# A nanobody against a response regulator receiver protein

The binder covers a mostly helical patch of its target, a response regulator receiver protein from Methanomicrobiaceae, where acidic side chains lie among hydrophobic ones. It is a nanobody, numbered sequentially along its chain. All structures and effects on binding here come from computer prediction rather than laboratory tests.

Target: MSGDVERSADDPVKILIVEDDAIIAMDMEQVLNGKGYKVVGRVDRGEKALDAVEEKKPDIVLMDINIKGSLNGIDVAKMLLNDIHIKVIYVTAYSDVNMKEKAFETEPVGYLIKPVRETELIDMIRQATGGDS

Starting binder: QVQLVESGGGLVQAGGSLRLSCVVSGSISNRYVMGWYRQAPGKQRELVAAINAKGITAYVDSVKGRFTISKDNAKKTVYLQMNSLKPEDTADYFCNLLDFAVGTGGVWGQGTQVTVSS

Modelled complex:
């Protein structure tokens, strides 16, 4: 069950990590690759996240809100909303109600508060790729 | 085969206004983001504003309330209305297209210069 993905081994679920802390990003990548997902990239800033989505065509974006560059994670998610068919899961330190409400306007499939346990991350991705929860 | 041509740059006094245009030639999908970037001398190119195919927009904090990105689908044109211009807005302005149906990297225009005199 852990690490179970719906797609075949030659077409794994593709994940883009948007995170400005290199250690957190590396840890998430190692966990996800170990569970049969394919991390197609790691970016630390908003405009590069848009570039990476266009180039790498991920199925899921793990999105920190507070990132470097011109656009924060919510701005990036707004650009991806509905027209791209990309699922966004926020992975962020922000827990306050106002920030969460702004994030939910982008219709994410999940919102995880750091520090995130491996099981929480994997369960959220499973829900996002399994269709409906 | 997709090309972007910017126009509308020029010299303007602080507090003034300019409207930049970016005309898209060639075919684009209904799954895209277009953006205006700028690059001042000696600085890195930075995103200023973006608009997706659905018309949803985003702005950097330094231009919120002063700049408006918009599009005209019939003319295949994206605009940047720049009001209350400041000397720090002086830069080369570039239009960029990311077409998510294509996925071969972004397309850039050649840029248009904006100079804001104090």
């Amino acid at each position: 069950m852990s690490g179970d993905v719906e797609r075949s081994a030659d077409d794994p679920v593709k994940i883009l990590i948007v995170e400005d802390d290199a250690i957190i990003a590396m840890d998430m990548e190692q966990v996800l690759n170990g569970k049969g997902y394919k991390v197609v990239g790691r970016v630390d800033r908003g405009e590069k996240a848009l570039d990476a989505v266009e180039e790498k065509k991920p199925d899921i974006v793990l999105m920190d809100i507070n990132i470097k560059g011109s656009l924060n994670g919510i701005d990036v998610a707004k650009m991806l909303l509905n027209d791209i068919h990309i699922k966004v899961i926020y992975v962020t330190a922000y827990s306050d109600v106002n920030m969460k409400e702004k994030a939910f306007e982008t219709e994410p499939v999940g919102y995880l508060i750091k520090p995130v346990r491996e099981t929480e991350l994997i369960d959220m991705i499973r829900q996002a790729t399994g269709g409906d929860s | 085969q997709v090309q972007l041509v910017e126009s509308g740059g020029g010299l303007v006094q602080a507090g003034g206004s300019l409207r930049l245009s970016c005309v898209v030639s060639g075919s684009i999908s209904n799954r895209y983001v277009m953006g205006w970037y700028r690059q001042a001398p000696g600085k890195q190119r930075e995103l200023v504003a973006a608009i997706n195919a659905k018309g949803i927009t985003a702005y950097v904090d330094s231009v919120k309330g002063r700049f408006t990105i918009s599009k005209d689908n019939a003319k295949k044109t994206v605009y940047l209305q720049m009001n209350s211009l400041k000397p720090e807005d002086t830069a080369d302005y570039f239009c960029n297209l990311l077409d998510f149906a294509v996925g071969t990297g972004g397309v850039w225009g050649q840029g248009t210069q904006v100079t804001v005199s104090s």

Initially, the binder's CDR1 meets target D83 and I84, CDR2 lies against target K78, M79 and L81, and CDR3 surrounds target E54. Each mutant is compared with the parent, the best design so far.

## I51T

Bearing the I51T substitution, the binder is predicted to bind more strongly, and becomes the parent. Either side chain at this CDR2 position only grazes target M79, so the contacts leave the gain unexplained.

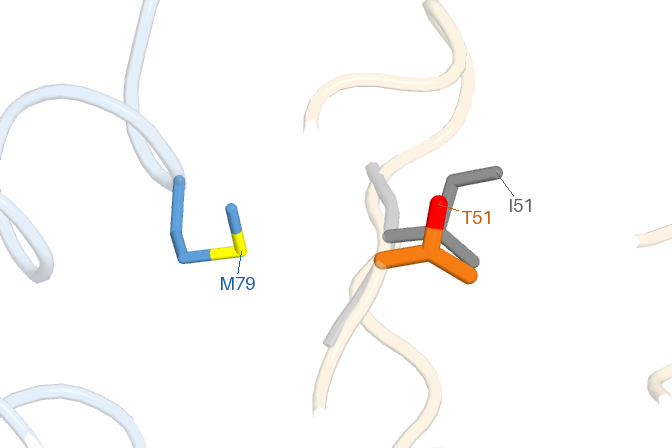
I51T beside target M79, with the old side chain gray, the new one orange and target residues blue. Only one of the repeated predictions is pictured each time, with dashes for its possible hydrogen bonds; the text counts only contacts that most of the models share.

## R31Q/A50M/A58V

The change is R31Q/A50M/A58V, and the predicted hold is tighter. In CDR2, alanine 50 hardly reaches target M79, whereas methionine packs against target L50, L71 and M79. V58 adds target L71 and M79 to its D75 contact. In CDR1, Q31 trades a salt bridge with target D83 for a hydrogen bond to its backbone. Fuller hydrophobic packing plausibly helps, though no substitution is isolated. All three carry forward.

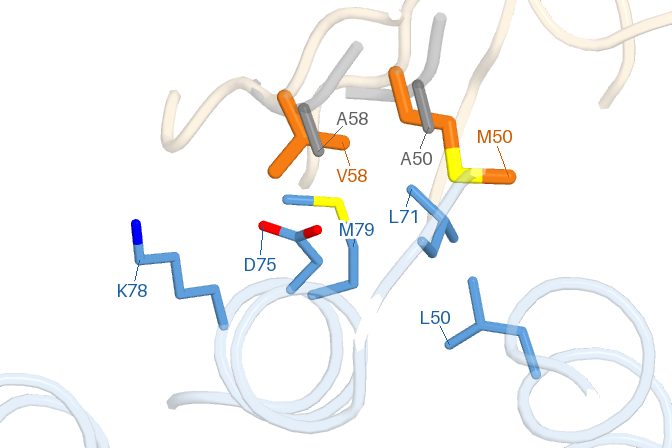
A58V and A50M with target L50, L71, D75 and M79.

## T104S

For T104S, the prediction is essentially unchanged binding, so the parent stays. Both CDR3 residues hydrogen-bond to target E54 through their backbone, suggesting that threonine's methyl group matters little.

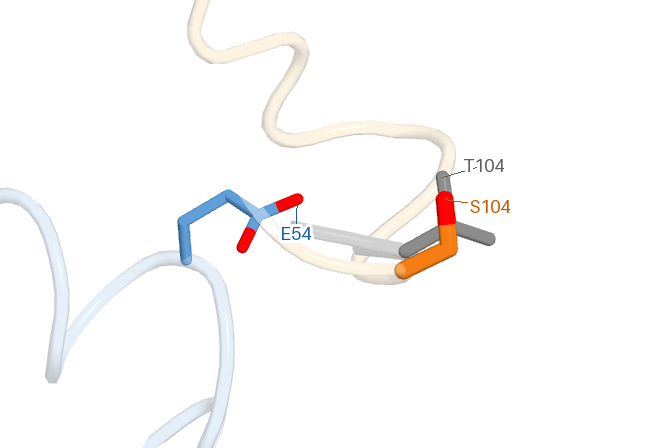
T104S beside target E54.

## I56L/L98V/V102L

With I56L/L98V/V102L, the binder is predicted to bind less strongly. L56 loses isoleucine's contact with target M79, the shorter V98 no longer reaches target L50, and L102 finds no steady partner. Thinner hydrophobic packing may be the cost.

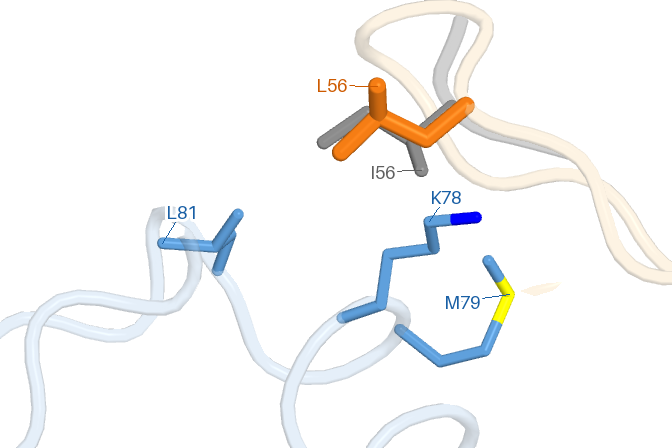
I56L with target K78, M79 and L81.

## N30D/I56F/D99T

After N30D/I56F/D99T, the modelled hold is far looser. D30 loses a faint contact with target D83, perhaps through charge repulsion, and F56 gives up target L81. T99 gains a backbone hydrogen bond to target E54, but binder Q31 loses its bond to target D83.

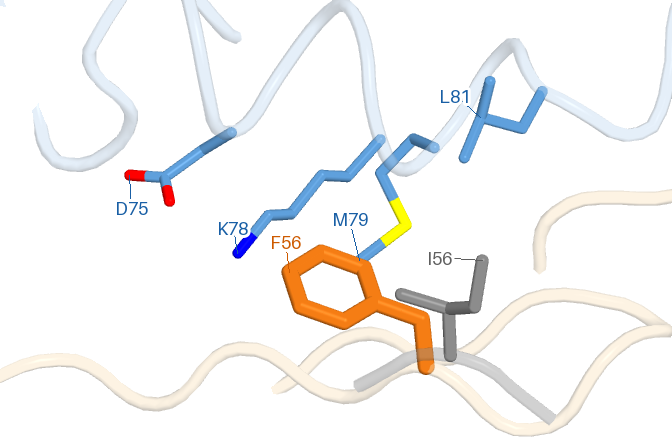
I56F with target K78, M79 and L81.

## N52I/F100I/T104S

The N52I/F100I/T104S mutant is predicted to be greatly weakened, with no reliable binding pose. In the parent, N52 hydrogen-bonds to the backbone of target K78 and M79, which isoleucine's side chain cannot do, and F100 rests on target V53, E54, L80 and I84. Since T104S is neutral alone, suspicion falls on the other two.

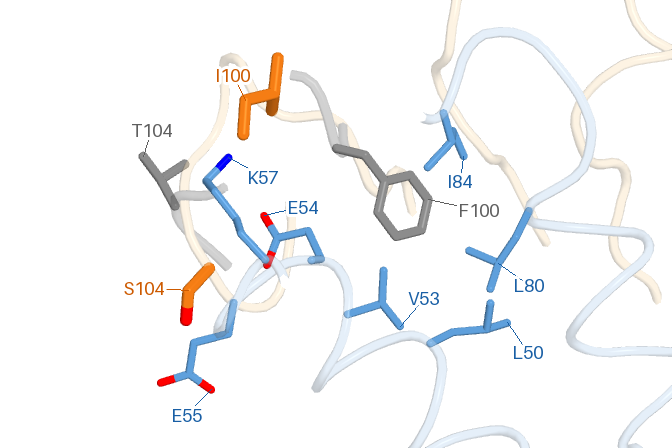
F100I and T104S laid onto the parent's pose, near target V53, E54, L80 and I84.

## N30Q/N52Q/G105T

Bearing N30Q/N52Q/G105T, the binder is expected to bind far less strongly, and its placement is uncertain. Glutamine keeps N52's amide but may be too long for the same backbone bonds. Replacing N30, near target D83, or G105, whose backbone bonds to target E54, could also contribute.

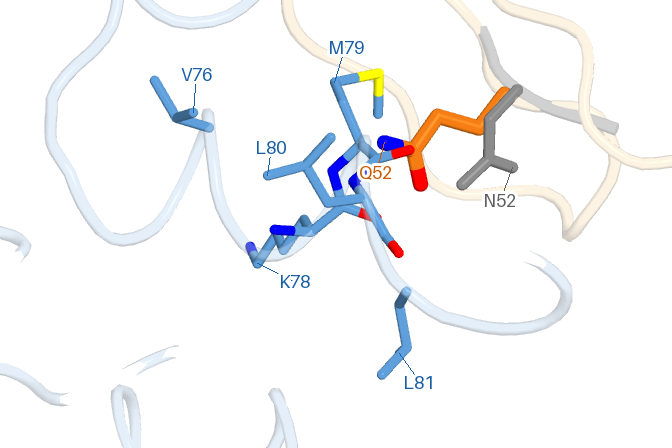
N52Q laid onto the parent's pose, near target K78 and M79.

## Q31M/T57F/G105Y

The change is Q31M/T57F/G105Y, and the computed hold is much looser. M31 still touches target D83 but lacks glutamine's hydrogen bond and its contact with target I84. F57 loses a slight contact with target M79, while Y105 retains the backbone bond to target E54. Neither new ring finds a surface to pack against.

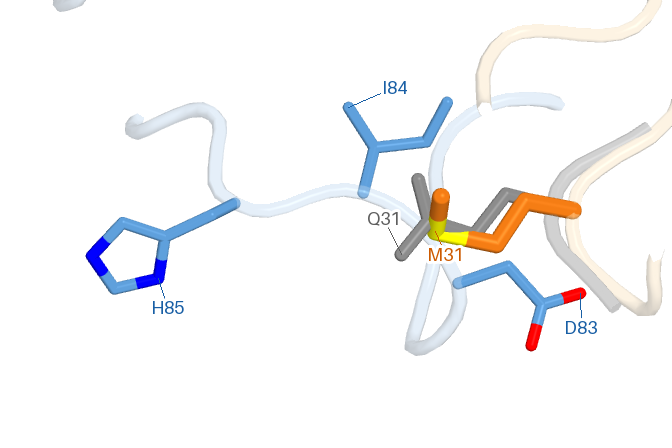
Q31M with target D83, I84 and H85.

## D99K

For D99K, predicted binding falls sharply, and no dependable pose emerges. Binder D99 only brushes target E54, so direct contacts do not explain this. The aspartate may help shape CDR3, a reminder that adding positive charge near an acidic surface need not help.

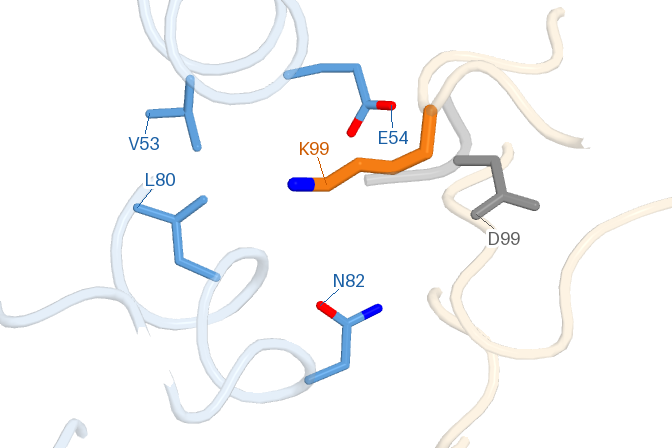
D99K with target V53, E54, L80 and N82.

## F100Y

With F100Y, the binder is predicted to bind about as strongly as the parent, which stays. The ring keeps its packing on target V53, E54, L80 and I84, and tyrosine adds a hydrogen bond to the backbone of target L50. The site appears to accept either aromatic residue.

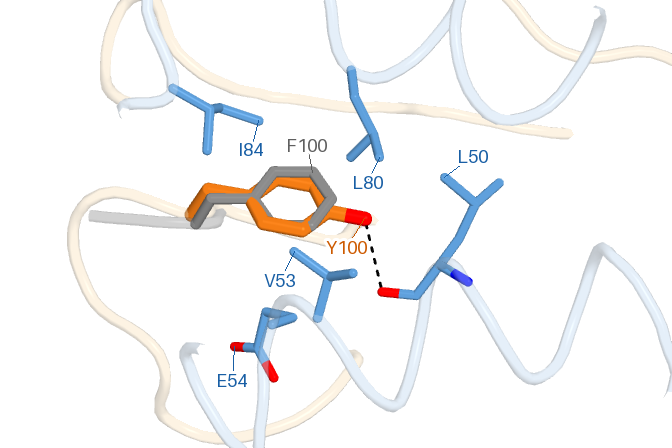
F100Y with target L50, V53, E54, L80 and I84.

## N30R/L98K/D99N

After N30R/L98K/D99N, the modelled hold is looser. R30 and K98 form new salt bridges with target D83 and D51, respectively, and N99 gains a backbone bond to target E54. However, binder M50 loses target L71, and N52 loses its bond to target M79. Exposed salt bridges may not repay those CDR2 losses.

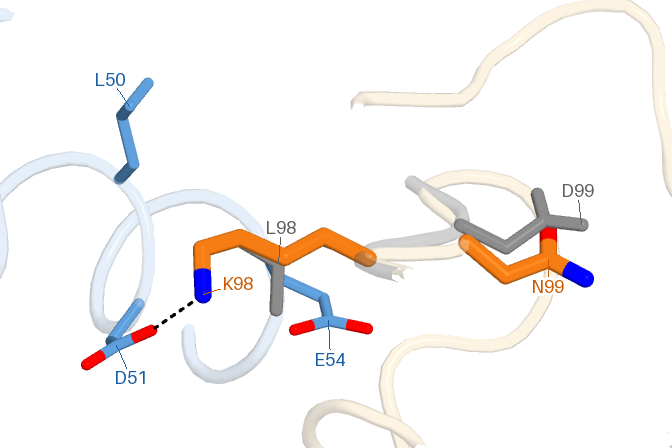
L98K and D99N with target L50, D51 and E54.

## N52I/A101W/G105K

The N52I/A101W/G105K mutant is predicted to be much weaker and has no trustworthy pose. It again removes N52's hydrogen-bonding amide, while putting bulk at A101, beside target K57, and at G105, beside target E54. The recurrence implicates N52, though it is never changed alone.

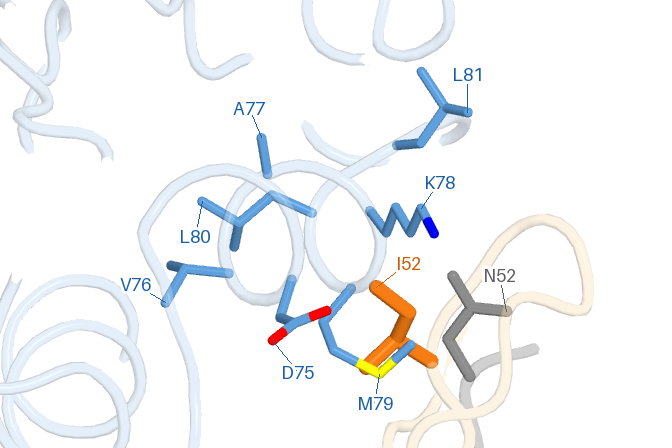
N52I laid onto the parent's pose, near target K78, M79 and L80.

## Q31R/V102Y/T104H

Bearing Q31R/V102Y/T104H, the binder is expected to bind less strongly. R31 restores the salt bridge to target D83, but both it and binder F100 lose contact with target I84, which may matter more. Y102 has no steady partner, and H104 keeps the backbone bond to target E54.

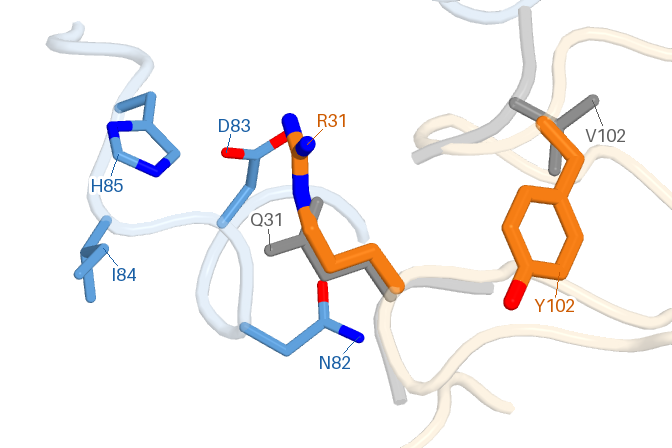
Q31R and V102Y with target D83, I84 and H85.

## N30H/V33Y/M50D

The change is N30H/V33Y/M50D, and the predicted hold is far looser, with no reliable pose. Aspartate puts a charge where M50 meets target L50, L71 and M79, and tyrosine may crowd V33's place against M79. Either seems likelier to hurt than changing the peripheral N30.

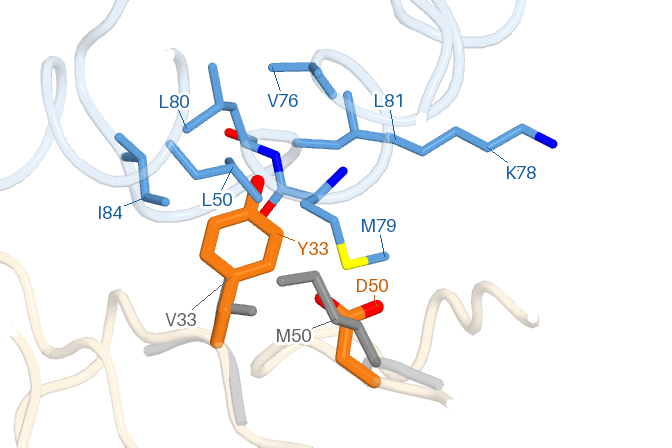
M50D and V33Y laid onto the parent's pose, near target L50, M79 and L80.

## M50A/T51I/L98R

For M50A/T51I/L98R, predicted binding is weakened. R98 keeps leucine's contacts and adds a salt bridge to target D51, while I51 still just grazes target M79. Alanine, however, abandons M50's hydrophobic packing, and binder I56 loses target K78 and M79, probably outweighing the bridge.

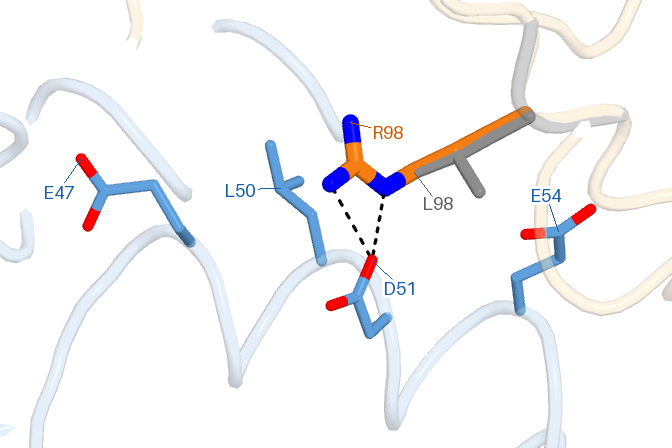
L98R with target E47, L50, D51 and E54.

## N30K/L98R/G105L

With N30K/L98R/G105L, the binder is predicted to bind with about the same strength, and the parent stays. R98 again pairs with target D51, L105 adds packing on target E55, and K30, like asparagine, scarcely reaches target D83. M50 is intact here, supporting the idea that its loss hurts the previous mutant.

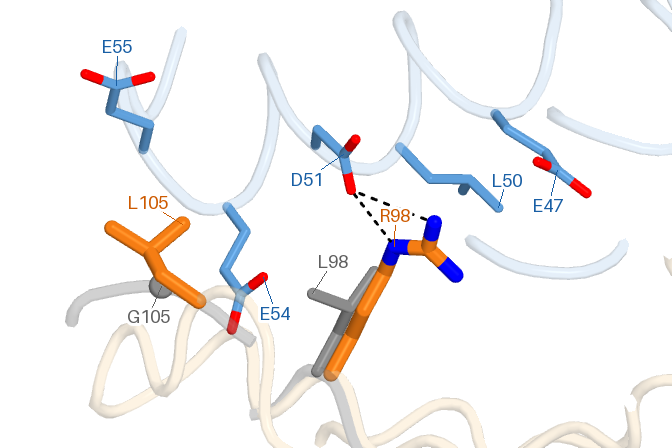
L98R and G105L with target L50, D51, E54 and E55.

## T51I/L98W/T104S

After T51I/L98W/T104S, the modelled hold is tighter, making this the parent. W98 keeps leucine's packing on target L50 and E54, extends to E47 and hydrogen-bonds to D51. Tryptophan's broad ring and NH group seem suited to this partly hydrophobic, partly acidic spot. S104 adds a side-chain bond to target E54, and I51 remains marginal. T104S is neutral alone, so W98 is the likeliest contributor, though it is not isolated.

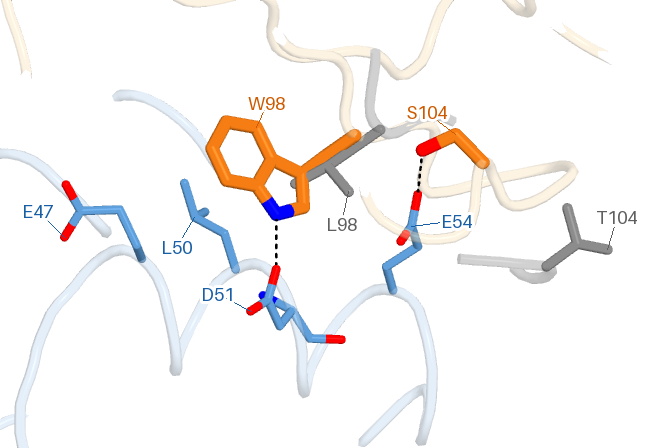
L98W and T104S with target E47, L50, D51 and E54.

## D99K/S104N/G106A

The D99K/S104N/G106A mutant is predicted to be greatly weakened. Positions 99 and 104 lose their hydrogen bonds to target E54, and A106 only skims target D51 and E54. Binder W98 and F100 also shed packing, consistent with D99K disturbing CDR3.

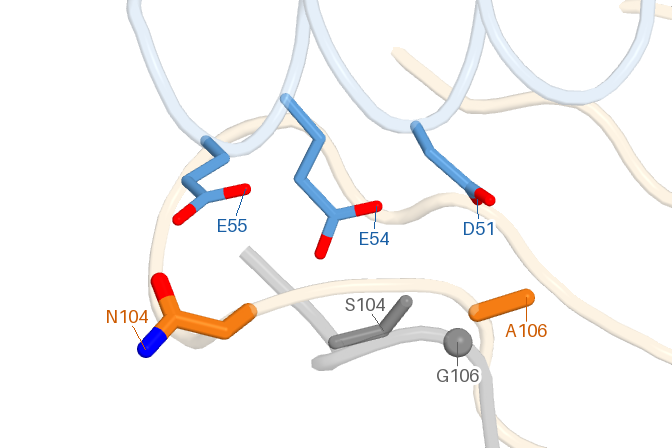
S104N and G106A near target D51, E54 and E55, with the parent laid onto the mutant's pose.

## What this target wants

The best design overall is the T51I/L98W/T104S mutant, with a confidently modelled interface and far stronger predicted binding than the start. Position 51 is back to isoleucine, leaving R31Q/A50M/A58V/L98W/T104S as the net change.

Final binder: QVQLVESGGGLVQAGGSLRLSCVVSGSISNQYVMGWYRQAPGKQRELVAMINAKGITVYVDSVKGRFTISKDNAKKTVYLQMNSLKPEDTADYFCNLWDFAVGSGGVWGQGTQVTVSS

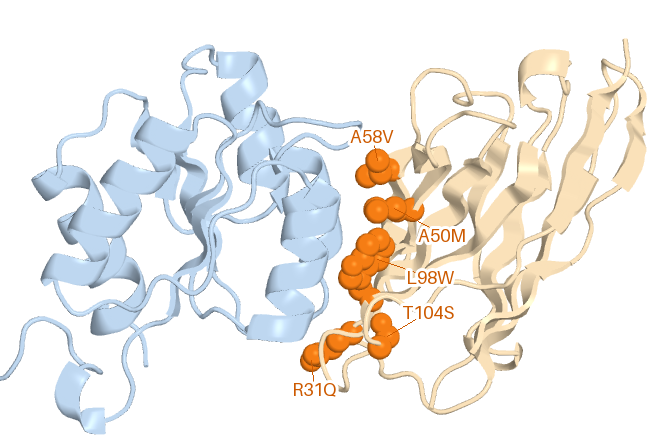
The final complex, with the target pale blue, the binder pale orange and side chains that differ from the start as orange spheres.

The predictions favor hydrophobic cover over target L50, L71, M79 and L81, supplied by binder V33, M50 and I56, with V58 alongside on target D75. They favor asparagine at binder position 52 to bond with the target's backbone, and glutamine at 31 beside target I84. In CDR3 they favor tryptophan at 98, aspartate at 99, phenylalanine or tyrosine at 100, and serine or threonine at 104 beside target E54.

The predictions argue most directly against D99K, and, through combined substitutions, against replacing N52 or shrinking or charging M50. New salt bridges to target D51 or D83 bring no net predicted gain in these mutants, so preserve packing and backbone hydrogen bonds before adding charge.